The target was the energy transducer TonB from Capnocytophaga, possibly a single domain of it.

Target sequence: MKKYILILLTLLFVGFSYAQTEDKKEKTLEELIPPQFKECENINIPENKRFVCFKERLDKHVRDTFKYPEKAIKKKIVGRVDITFCINTDGTITTISVKAPHKLLENEAKRIIESLPTLIPAKDKDGKPTEVAITYPINFYLL

Starting antibody Fv (heavy chain H: and light chain L:, each numbered sequentially; target residues take no prefix): VH: QVQLQQSGTELVMPGASVKMSCKASGYIFSFYNMHWVKQRPGQGLEWIGSIFPDNFFVSHNEKFKGKATLTVDESSSTAYMQLSSLTSEDSAVYFCSRSSFFQPFMSYWGQGTSVTVSS VL: DIVLTQSPAILSVSPGERVSFSCRASQNIKIFFHWYQQRTNESPRLIIKYISKLVSGIPSRFSGSGSGTDFTLSINSVESEDIADYYCQQSLESPYTFGGGTKLELK

Backbone model:
């Protein structure tokens, strides 16, 4: 009897009944706060659009850093490179693998990704930093 | 509530093409990857590929390059997969599934579309 | 491509028994490892993410463990509703791959 009353009184903010009721509205199984570029942190962006800022900044970094290797131009080496990297819990970048049609393109894709600045890491639902792994395509075309 | 509603059973001739749909609801369609997964009768799961609706970026299992074409219609929140040059090897159930961009595990699944290629 | 090898192919058990499912990766996949359940004539459903994180709504009799290349799913007391096929999946890199599956059946 008293323990139910005490639970009710102490629960206005915590307690398995109140928290579990609120958690029944859980929206997704992913429950991740996305990683961010520093430029995205201070922008007044709704939380559901933080991904958009990340994707746009990543695409911009790749465009701005991209240099077609001169030897690859001369040999007419083209193709898609898929580079996989982790954003670590401290926001640093680790390259996991690179799938490329040629070593020259592999090296450039690696250079582009490894030149990323330290990011704000992803966080789980409890605010704890967590790793993410991303596979990103870089297309090498010659006109 | 996240829901993925797939189109109905397809009975098709060898050499034909089939296009199936996956209508999404309960979330912002453009913010999540849509995956396609093949399951042949009595067999396991095989990842076909994914499309990111925001920029139409497609990633595929190389095994399905040329076989499967992934598209989206953002205005109807619908993903499509077209299978071409059908053979008996393409007879399977095809699932759509959603993941976040950063976490490519399949959190939510459609009910599947059964494709039978007559011989 | 990263290959996931599940064993055994079939587990036959009585209700109340403890069972373990094994999945081995062809290379270190860090934490990017997940388990799915598929009952007969149903879609797969995610049950465990990141090796050991139980998905909301999944019974606590399910647990996951392992690291790097060797992973285990356990059910500490099998119930009839647990009869299904179980698949592991890696999400480290594309193409994302599944194990061949383990069928759990009643004896």
């Amino acid at each position: 009897m008293k323990k139910y009353i005490l639970i009710l009184l102490t629960l206005l903010f915590v307690g398995f009944s109140y928290a579990q009721t609120e958690d029944k509205k859980e929206k997704t199984l992913e429950e991740l706060i996305p990683p961010q570029f520093k430029e995205c942190e201070n922008i007044n962006i709704p939380e559901n659009k933080r991904f958009v800022c990340f994707k746009e900044r990543l695409d911009k970094h790749v465009r701005d850093t991209f240099k077609y290797p001169e030897k690859a131009i001369k040999k007419k080496i083209v193709g898609r490179v898929d580079i996989t990297f982790c954003i670590n819990t401290d926001g640093t970048i680790t390259t996991i693998s690179v799938k490329a049609p040629h070593k020259l393109l592999e090296n450039e894709a690696k250079r582009i990704i490894e030149s990323l600045p330290t990011l704000i890491p992803a966080k789980d639902k409890d605010g704890k930093p967590t790793e993410v792994a991303i596979t990103y395509p870089i297309n090498f075309y010659l006109l | 509530q996240v829901q993925l509603q797939q189109s109905g059973t397809e009975l098709v001739m060898p050499g034909a093409s089939v296009k199936m749909s996956c209508k999404a609801s309960g979330y912002i369609f453009s913010f999540y990857n849509m995956h396609w997964v093949k399951q042949r009768p009595g067999q396991g799961l095989e990842w076909i590929g994914s499309i990111f609706p925001d920029n139409f970026f497609v990633s595929h299992n190389e095994k399905f390059k040329g076989k499967a074409t992934l598209t989206v219609d953002e205005s109807s929140s619908t993903a499509y997969m077209q299978l071409s040059s059908l053979t008996s090897e393409d007879s399977a159930v095809y699932f759509c599934s959603r993941s976040s961009f950063f976490q490519p595990f399949m959190s939510y699944w459609g009910q599947g579309t059964s494709v039978t290629v007559s011989s | 491509d990263i290959v996931l090898t599940q064993s055994p192919a079939i587990l036959s058990v009585s209700p109340g028994e403890r069972v373990s499912f094994s999945c081995r990766a062809s290379q270190n996949i860090k934490i990017f490892f997940h388990w799915y359940q598929q009952r007969t004539n149903e879609s797969p459903r995610l049950i465990i993410k990141y090796i050991s994180k139980l998905v909301s709504g999944i019974p606590s009799r399910f647990s996951g463990s392992g690291s790097g290349t060797d992973f285990t799913l356990s059910i500490n007391s099998v119930e009839s509703e647990d009869i299904a096929d179980y698949y592991c999946q890696q999400s480290l890199e594309s193409p994302y791959t599944f194990g061949g599956g383990t069928k759990l059946e009643l004896k």

All structures and binding outcomes described here were predicted by a model, and none was measured.

## Variant 1

H:S107T/L:I31V/L:F32K was strongly disfavored by the calculation, so the starting Fv remained the working design. In CDR-L1, L:Phe32 had covered Cys86, Glu131, Val132 and Ala133. Lysine hydrogen-bonded to the Glu131 backbone but left Cys86 and Ala133, suggesting that this largely nonpolar surface suited a phenyl ring better. L:Val31 stayed peripheral. H:Thr107 kept the hydrogen bond to Glu30, although H:Ser100 and H:Phe105 lost contact with that residue.

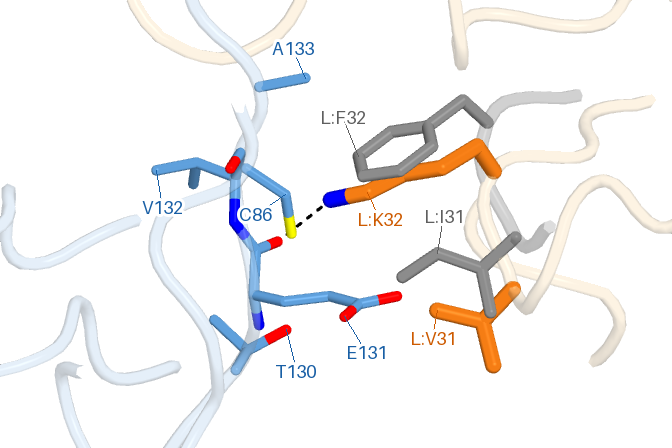
L:F32K and L:I31V near Cys86 and Thr130 to Ala133, with old side chains gray, new ones orange and target residues blue. These views use one predicted model apiece and draw its polar contacts as dashes; the text goes by what most predictions agree on, which may be fewer bonds.

## Variant 2

The calculation was indifferent to H:F31Y/H:F52L/L:S94N, which was not kept. H:Tyr31 in CDR-H1 traded Lys49 for Phe51 while still touching Asn48 and Val52, and H:Leu52 met Phe51 as phenylalanine had. L:Asn94 preserved a hydrogen bond to Lys99 made through its own backbone, a contact that need not depend on the side chain.

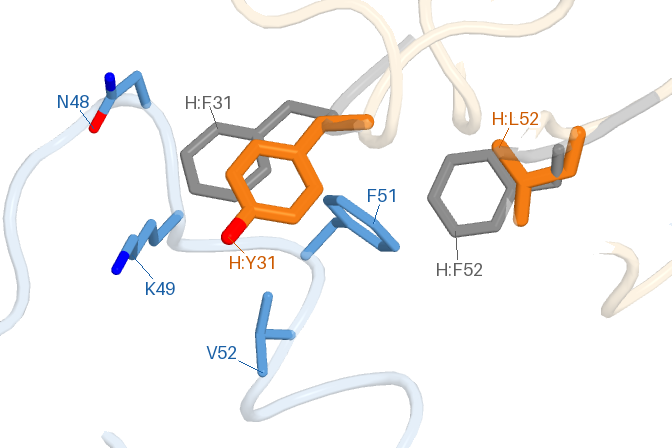
H:F31Y and H:F52L beside Asn48, Lys49, Phe51 and Val52.

## Variant 3

H:F105N/H:Y108K/L:S91N was disfavored and set aside. In CDR-H3, H:Phe105 had rested against Glu30, while H:Tyr108 had both touched Leu29 and hydrogen-bonded to its backbone. None of the three new residues held a steady contact. The pose shifted and the salt bridge from H:Arg98 to Glu30 broke, so a loosened hold on this target loop was a plausible cause.

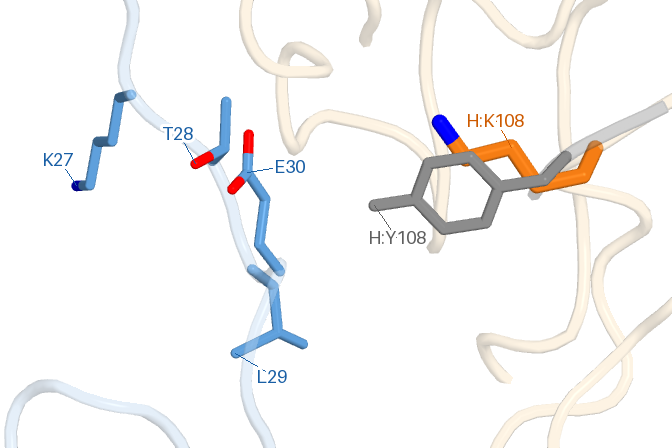
H:Y108K next to the target loop from Lys27 to Glu30.

## Variant 4

The calculation strongly disfavored H:I28L/H:F57V/L:L92E. H:Leu28 made fuller contact with Asn48, but H:Val57 in CDR-H2 kept only Pro137, where phenylalanine had also reached Arg80. L:Glu92 in CDR-L3 put a charge against Ile96 in place of a leucine, probably paying to shed water without gaining a polar partner. Hydrogen bonds from H:Gln103 and H:Tyr108 to the target backbone also vanished.

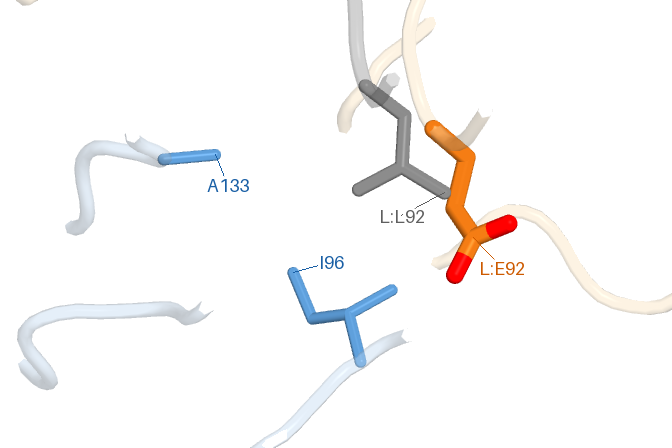
L:L92E with Ile96 and Ala133.

## Variant 5

H:Q103N/H:F105M/L:I31F was also disfavored. H:Gln103 had hydrogen-bonded to the Glu30 backbone and lain against Glu30 and Leu32. Asparagine, one methylene shorter, lost the bond and only grazed the target. H:Met105 still met Glu30 and L:Phe31 settled against Glu131, leaving the shortened side chain as the likeliest, though unproven, cause.

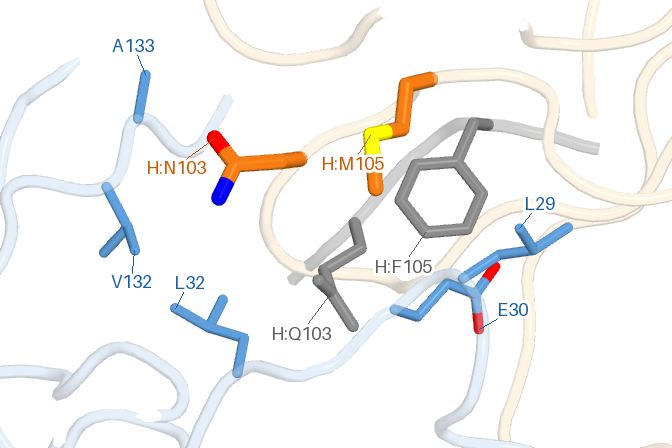
H:Q103N and H:F105M among Leu29, Glu30, Leu32, Val132 and Ala133.

## Variant 6

H:F31Y/H:S99F/H:F101H was heavily disfavored by the calculation. H:Phe101 had sat among Phe51, Lys55 and Ile134. The more polar histidine left all three, instead touching Pro34 and bonding to Glu30 through its backbone. In the shifted pose, bulky H:Phe99 reached Val14 and H:Tyr31 bonded to the Asn48 backbone. Since H:F31Y had appeared in a neutral variant, the CDR-H3 replacements seemed more suspect.

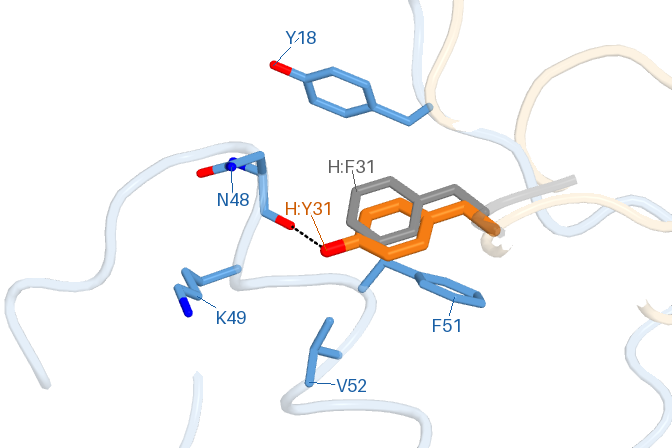
H:F31Y with Asn48, Lys49, Phe51 and Val52.

## Variant 7

H:S107T/L:K49N was neither favored nor disfavored, and the working design stood. Threonine retained a hydroxyl and the hydrogen bond to Glu30. At framework position L:49, asparagine gave up lysine's bond to the Leu29 backbone. H:Gln103 and H:Tyr108 lost their bonds to the same loop, so these individual contacts appeared dispensable. The result also pointed toward the light-chain replacements as the trouble in variant 1.

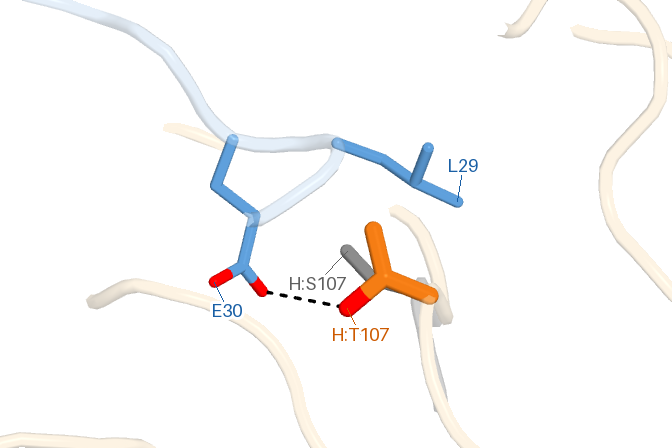
H:S107T beside Leu29 and Glu30.

## Variant 8

H:F102L/H:F105L/L:K30R made little difference to the calculation and was dropped. H:Phe102 had nestled among Pro34, Pro35, Phe51, Phe54, Val132 and Ile134. Leucine lost Phe54 and Val132 but gained Leu32, apparently remaining hydrophobic enough for the site. H:Leu105 only brushed Glu30, while L:Arg30 kept the Glu131 salt bridge and added a hydrogen bond to Asn88.

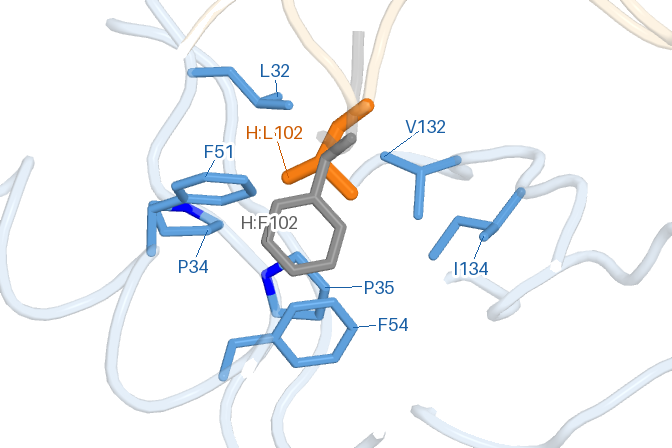
H:F102L amid Leu32, Pro34, Pro35, Phe51, Phe54, Val132 and Ile134.

## Variant 9

H:F31N/H:P104L/L:I31K was favored by the calculation and became the working design. L:Ile31 had hardly reached Thr130 and Glu131, whereas the long, amine-tipped lysine hydrogen-bonded to Thr130 and the Glu131 backbone. That may have outweighed the smaller footprint of H:Asn31, which kept Asn48 but lost Lys49 and Val52. H:Leu104 made no steady contact, though removing a proline could have let CDR-H3 adjust.

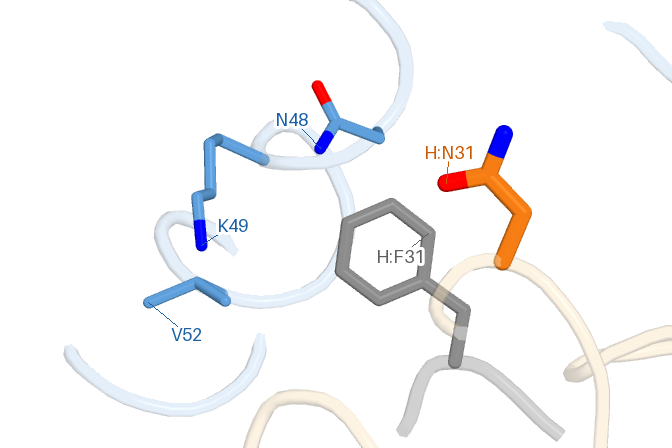
H:F31N near Asn48, Lys49 and Val52.

## Variant 10

The calculation disfavored L:L54F/L:L92F. Position L:54 in CDR-L2 had no steady target contact before or after. L:Phe92 touched Ile96 as leucine had, but L:Lys30 and L:Phe32 both lost Cys86. The larger ring may have crowded these neighbors.

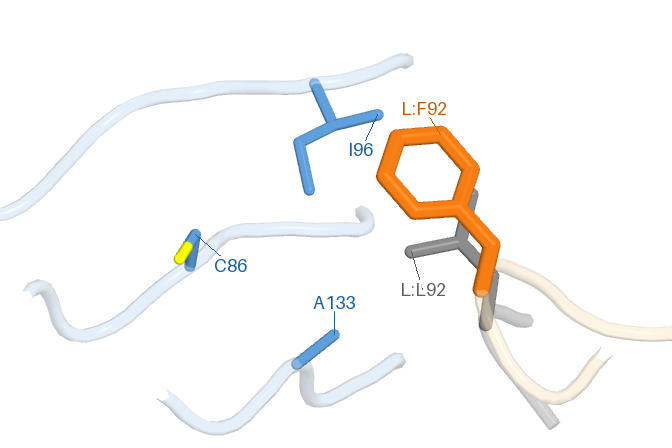
L:L92F with Cys86, Ile96 and Ala133.

## Variant 11

L:K31I/L:F32H/L:Y96F was strongly disfavored. Restoring isoleucine erased the hydrogen bonds of L:Lys31. L:His32 bonded to Glu131 but left Cys86, much as lysine had in variant 1, and L:Phe96 lost a faint contact with Thr135. The pose moved, and the salt bridge from L:Asp1 to Lys99 broke. Again, a new polar bond at L:32 seemed a poor trade for nonpolar coverage.

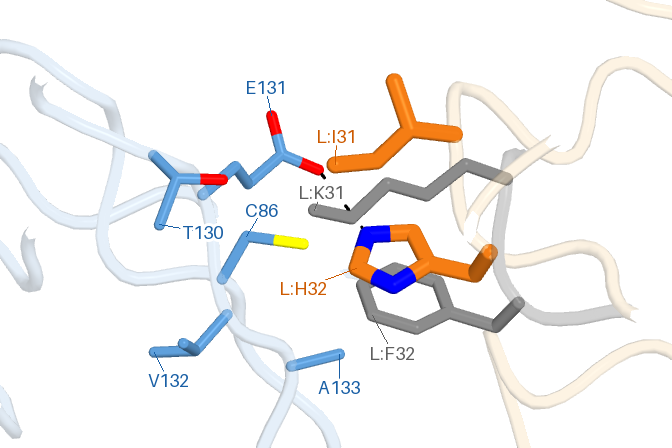
L:F32H and L:K31I near Cys86 and Thr130 to Ala133.

## Variant 12

H:D54V/L:S56Y came out about even with the working design and was not adopted. In a shifted pose, position H:54 in CDR-H2 exchanged a salt bridge with Lys49 for nonpolar contact with Phe51, and the two may have roughly canceled. L:Tyr56 merely skimmed Lys27.

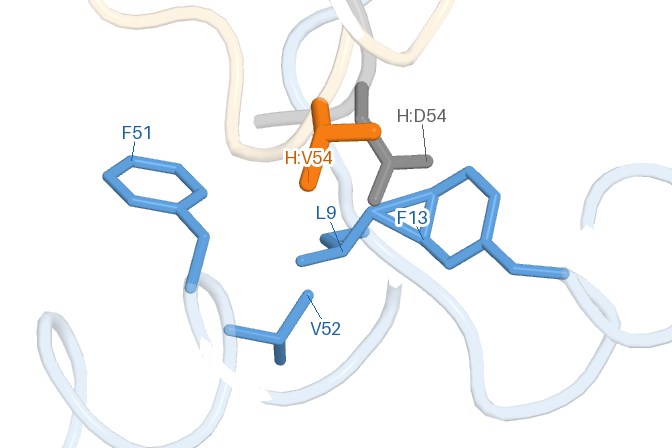
H:D54V near Phe51 and Val52, with the old binder laid onto the new pose.

## Variant 13

The calculation favored H:D54Y/H:F57D, and both replacements were carried forward. H:Tyr54 also gave up the Lys49 salt bridge, but its ring reached Lys55 as well as Phe51. H:Phe57, by then lying against Lys55 and Pro137, became an aspartate that formed a salt bridge with Arg80, which valine in variant 4 could not do. The pose shifted, bringing H:Phe52 and H:Phe101 onto Lys55. Either replacement, or both, could have driven the gain.

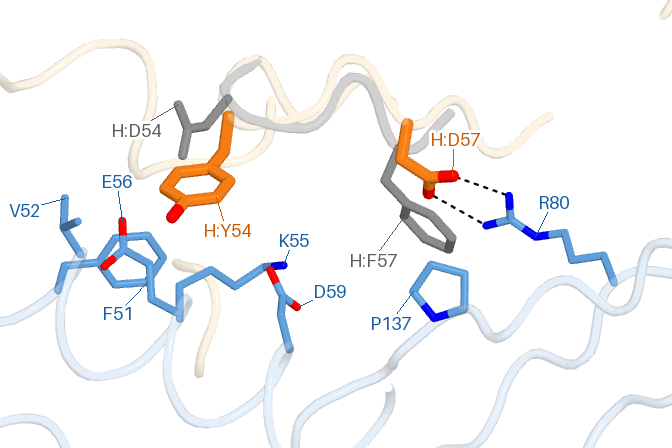
H:D54Y and H:F57D with Phe51, Lys55, Arg80 and Pro137, the old binder laid onto the new pose.

## Variant 14

H:N55D/L:E93Q/L:Y96W was favored and entered the working design. H:Asn55 had only grazed Lys55 of the target, whereas the similarly sized but charged aspartate formed a salt bridge with it. L:Gln93 kept the hydrogen bond to Ser97, and L:Trp96 had no steady contact. Elsewhere, H:Tyr54 bonded to Glu56, H:Leu104 reached Ala133, and H:Phe102 made a backbone-to-backbone hydrogen bond with Ala133. The salt bridge was the most direct explanation, though it was not tested alone.

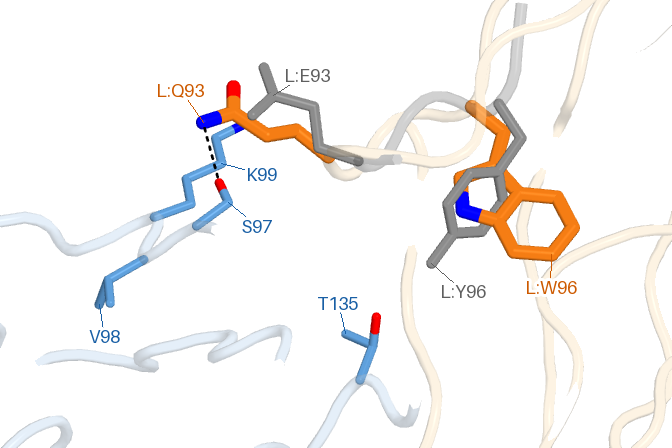
L:E93Q and L:Y96W near Ser97, Val98, Lys99 and Thr135.

## What the target wanted

The best design combined variants 9, 13 and 14, and the calculation strongly favored it over the start, with a confidently predicted interface.

Final sequence: VH: QVQLQQSGTELVMPGASVKMSCKASGYIFSNYNMHWVKQRPGQGLEWIGSIFPYDFDVSHNEKFKGKATLTVDESSSTAYMQLSSLTSEDSAVYFCSRSSFFQLFMSYWGQGTSVTVSS VL: DIVLTQSPAILSVSPGERVSFSCRASQNIKKFFHWYQQRTNESPRLIIKYISKLVSGIPSRFSGSGSGTDFTLSINSVESEDIADYYCQQSLQSPWTFGGGTKLELK

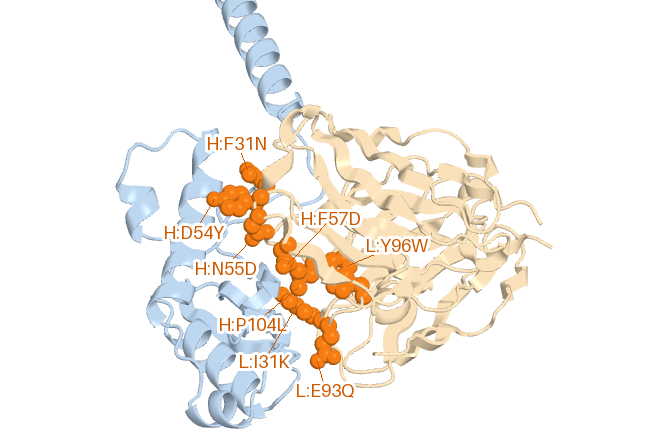
The final complex, with the target pale blue, the binder pale orange and side chains differing from the start as orange spheres.

The predictions favored a hydrophobic center, with H:Phe101 and H:Phe102 covering Phe51, Phe54 and Ile134, and leucine tolerated at H:102. Beside it, they favored aromatic H:Tyr54 against Phe51 and Lys55, with aspartates at H:55 and H:57 pairing with Lys55 and Arg80. Glu30 was held by the positive charge of H:Arg98 and a hydroxyl at H:107. On the light chain, the preferred arrangement was a lysine at L:31 for Glu131, a phenylalanine at L:32 for Ile96 and Ala133, and leucine at L:92.

The predictions argued against polar residues at L:32 or H:101, charge or extra bulk at L:92, shortening H:Gln103, and removing the rings at H:105 and H:108 together. Because replacements always came in groups, these preferences remained inferences. Overall, the favored designs kept the nonpolar center and matched the charges around it.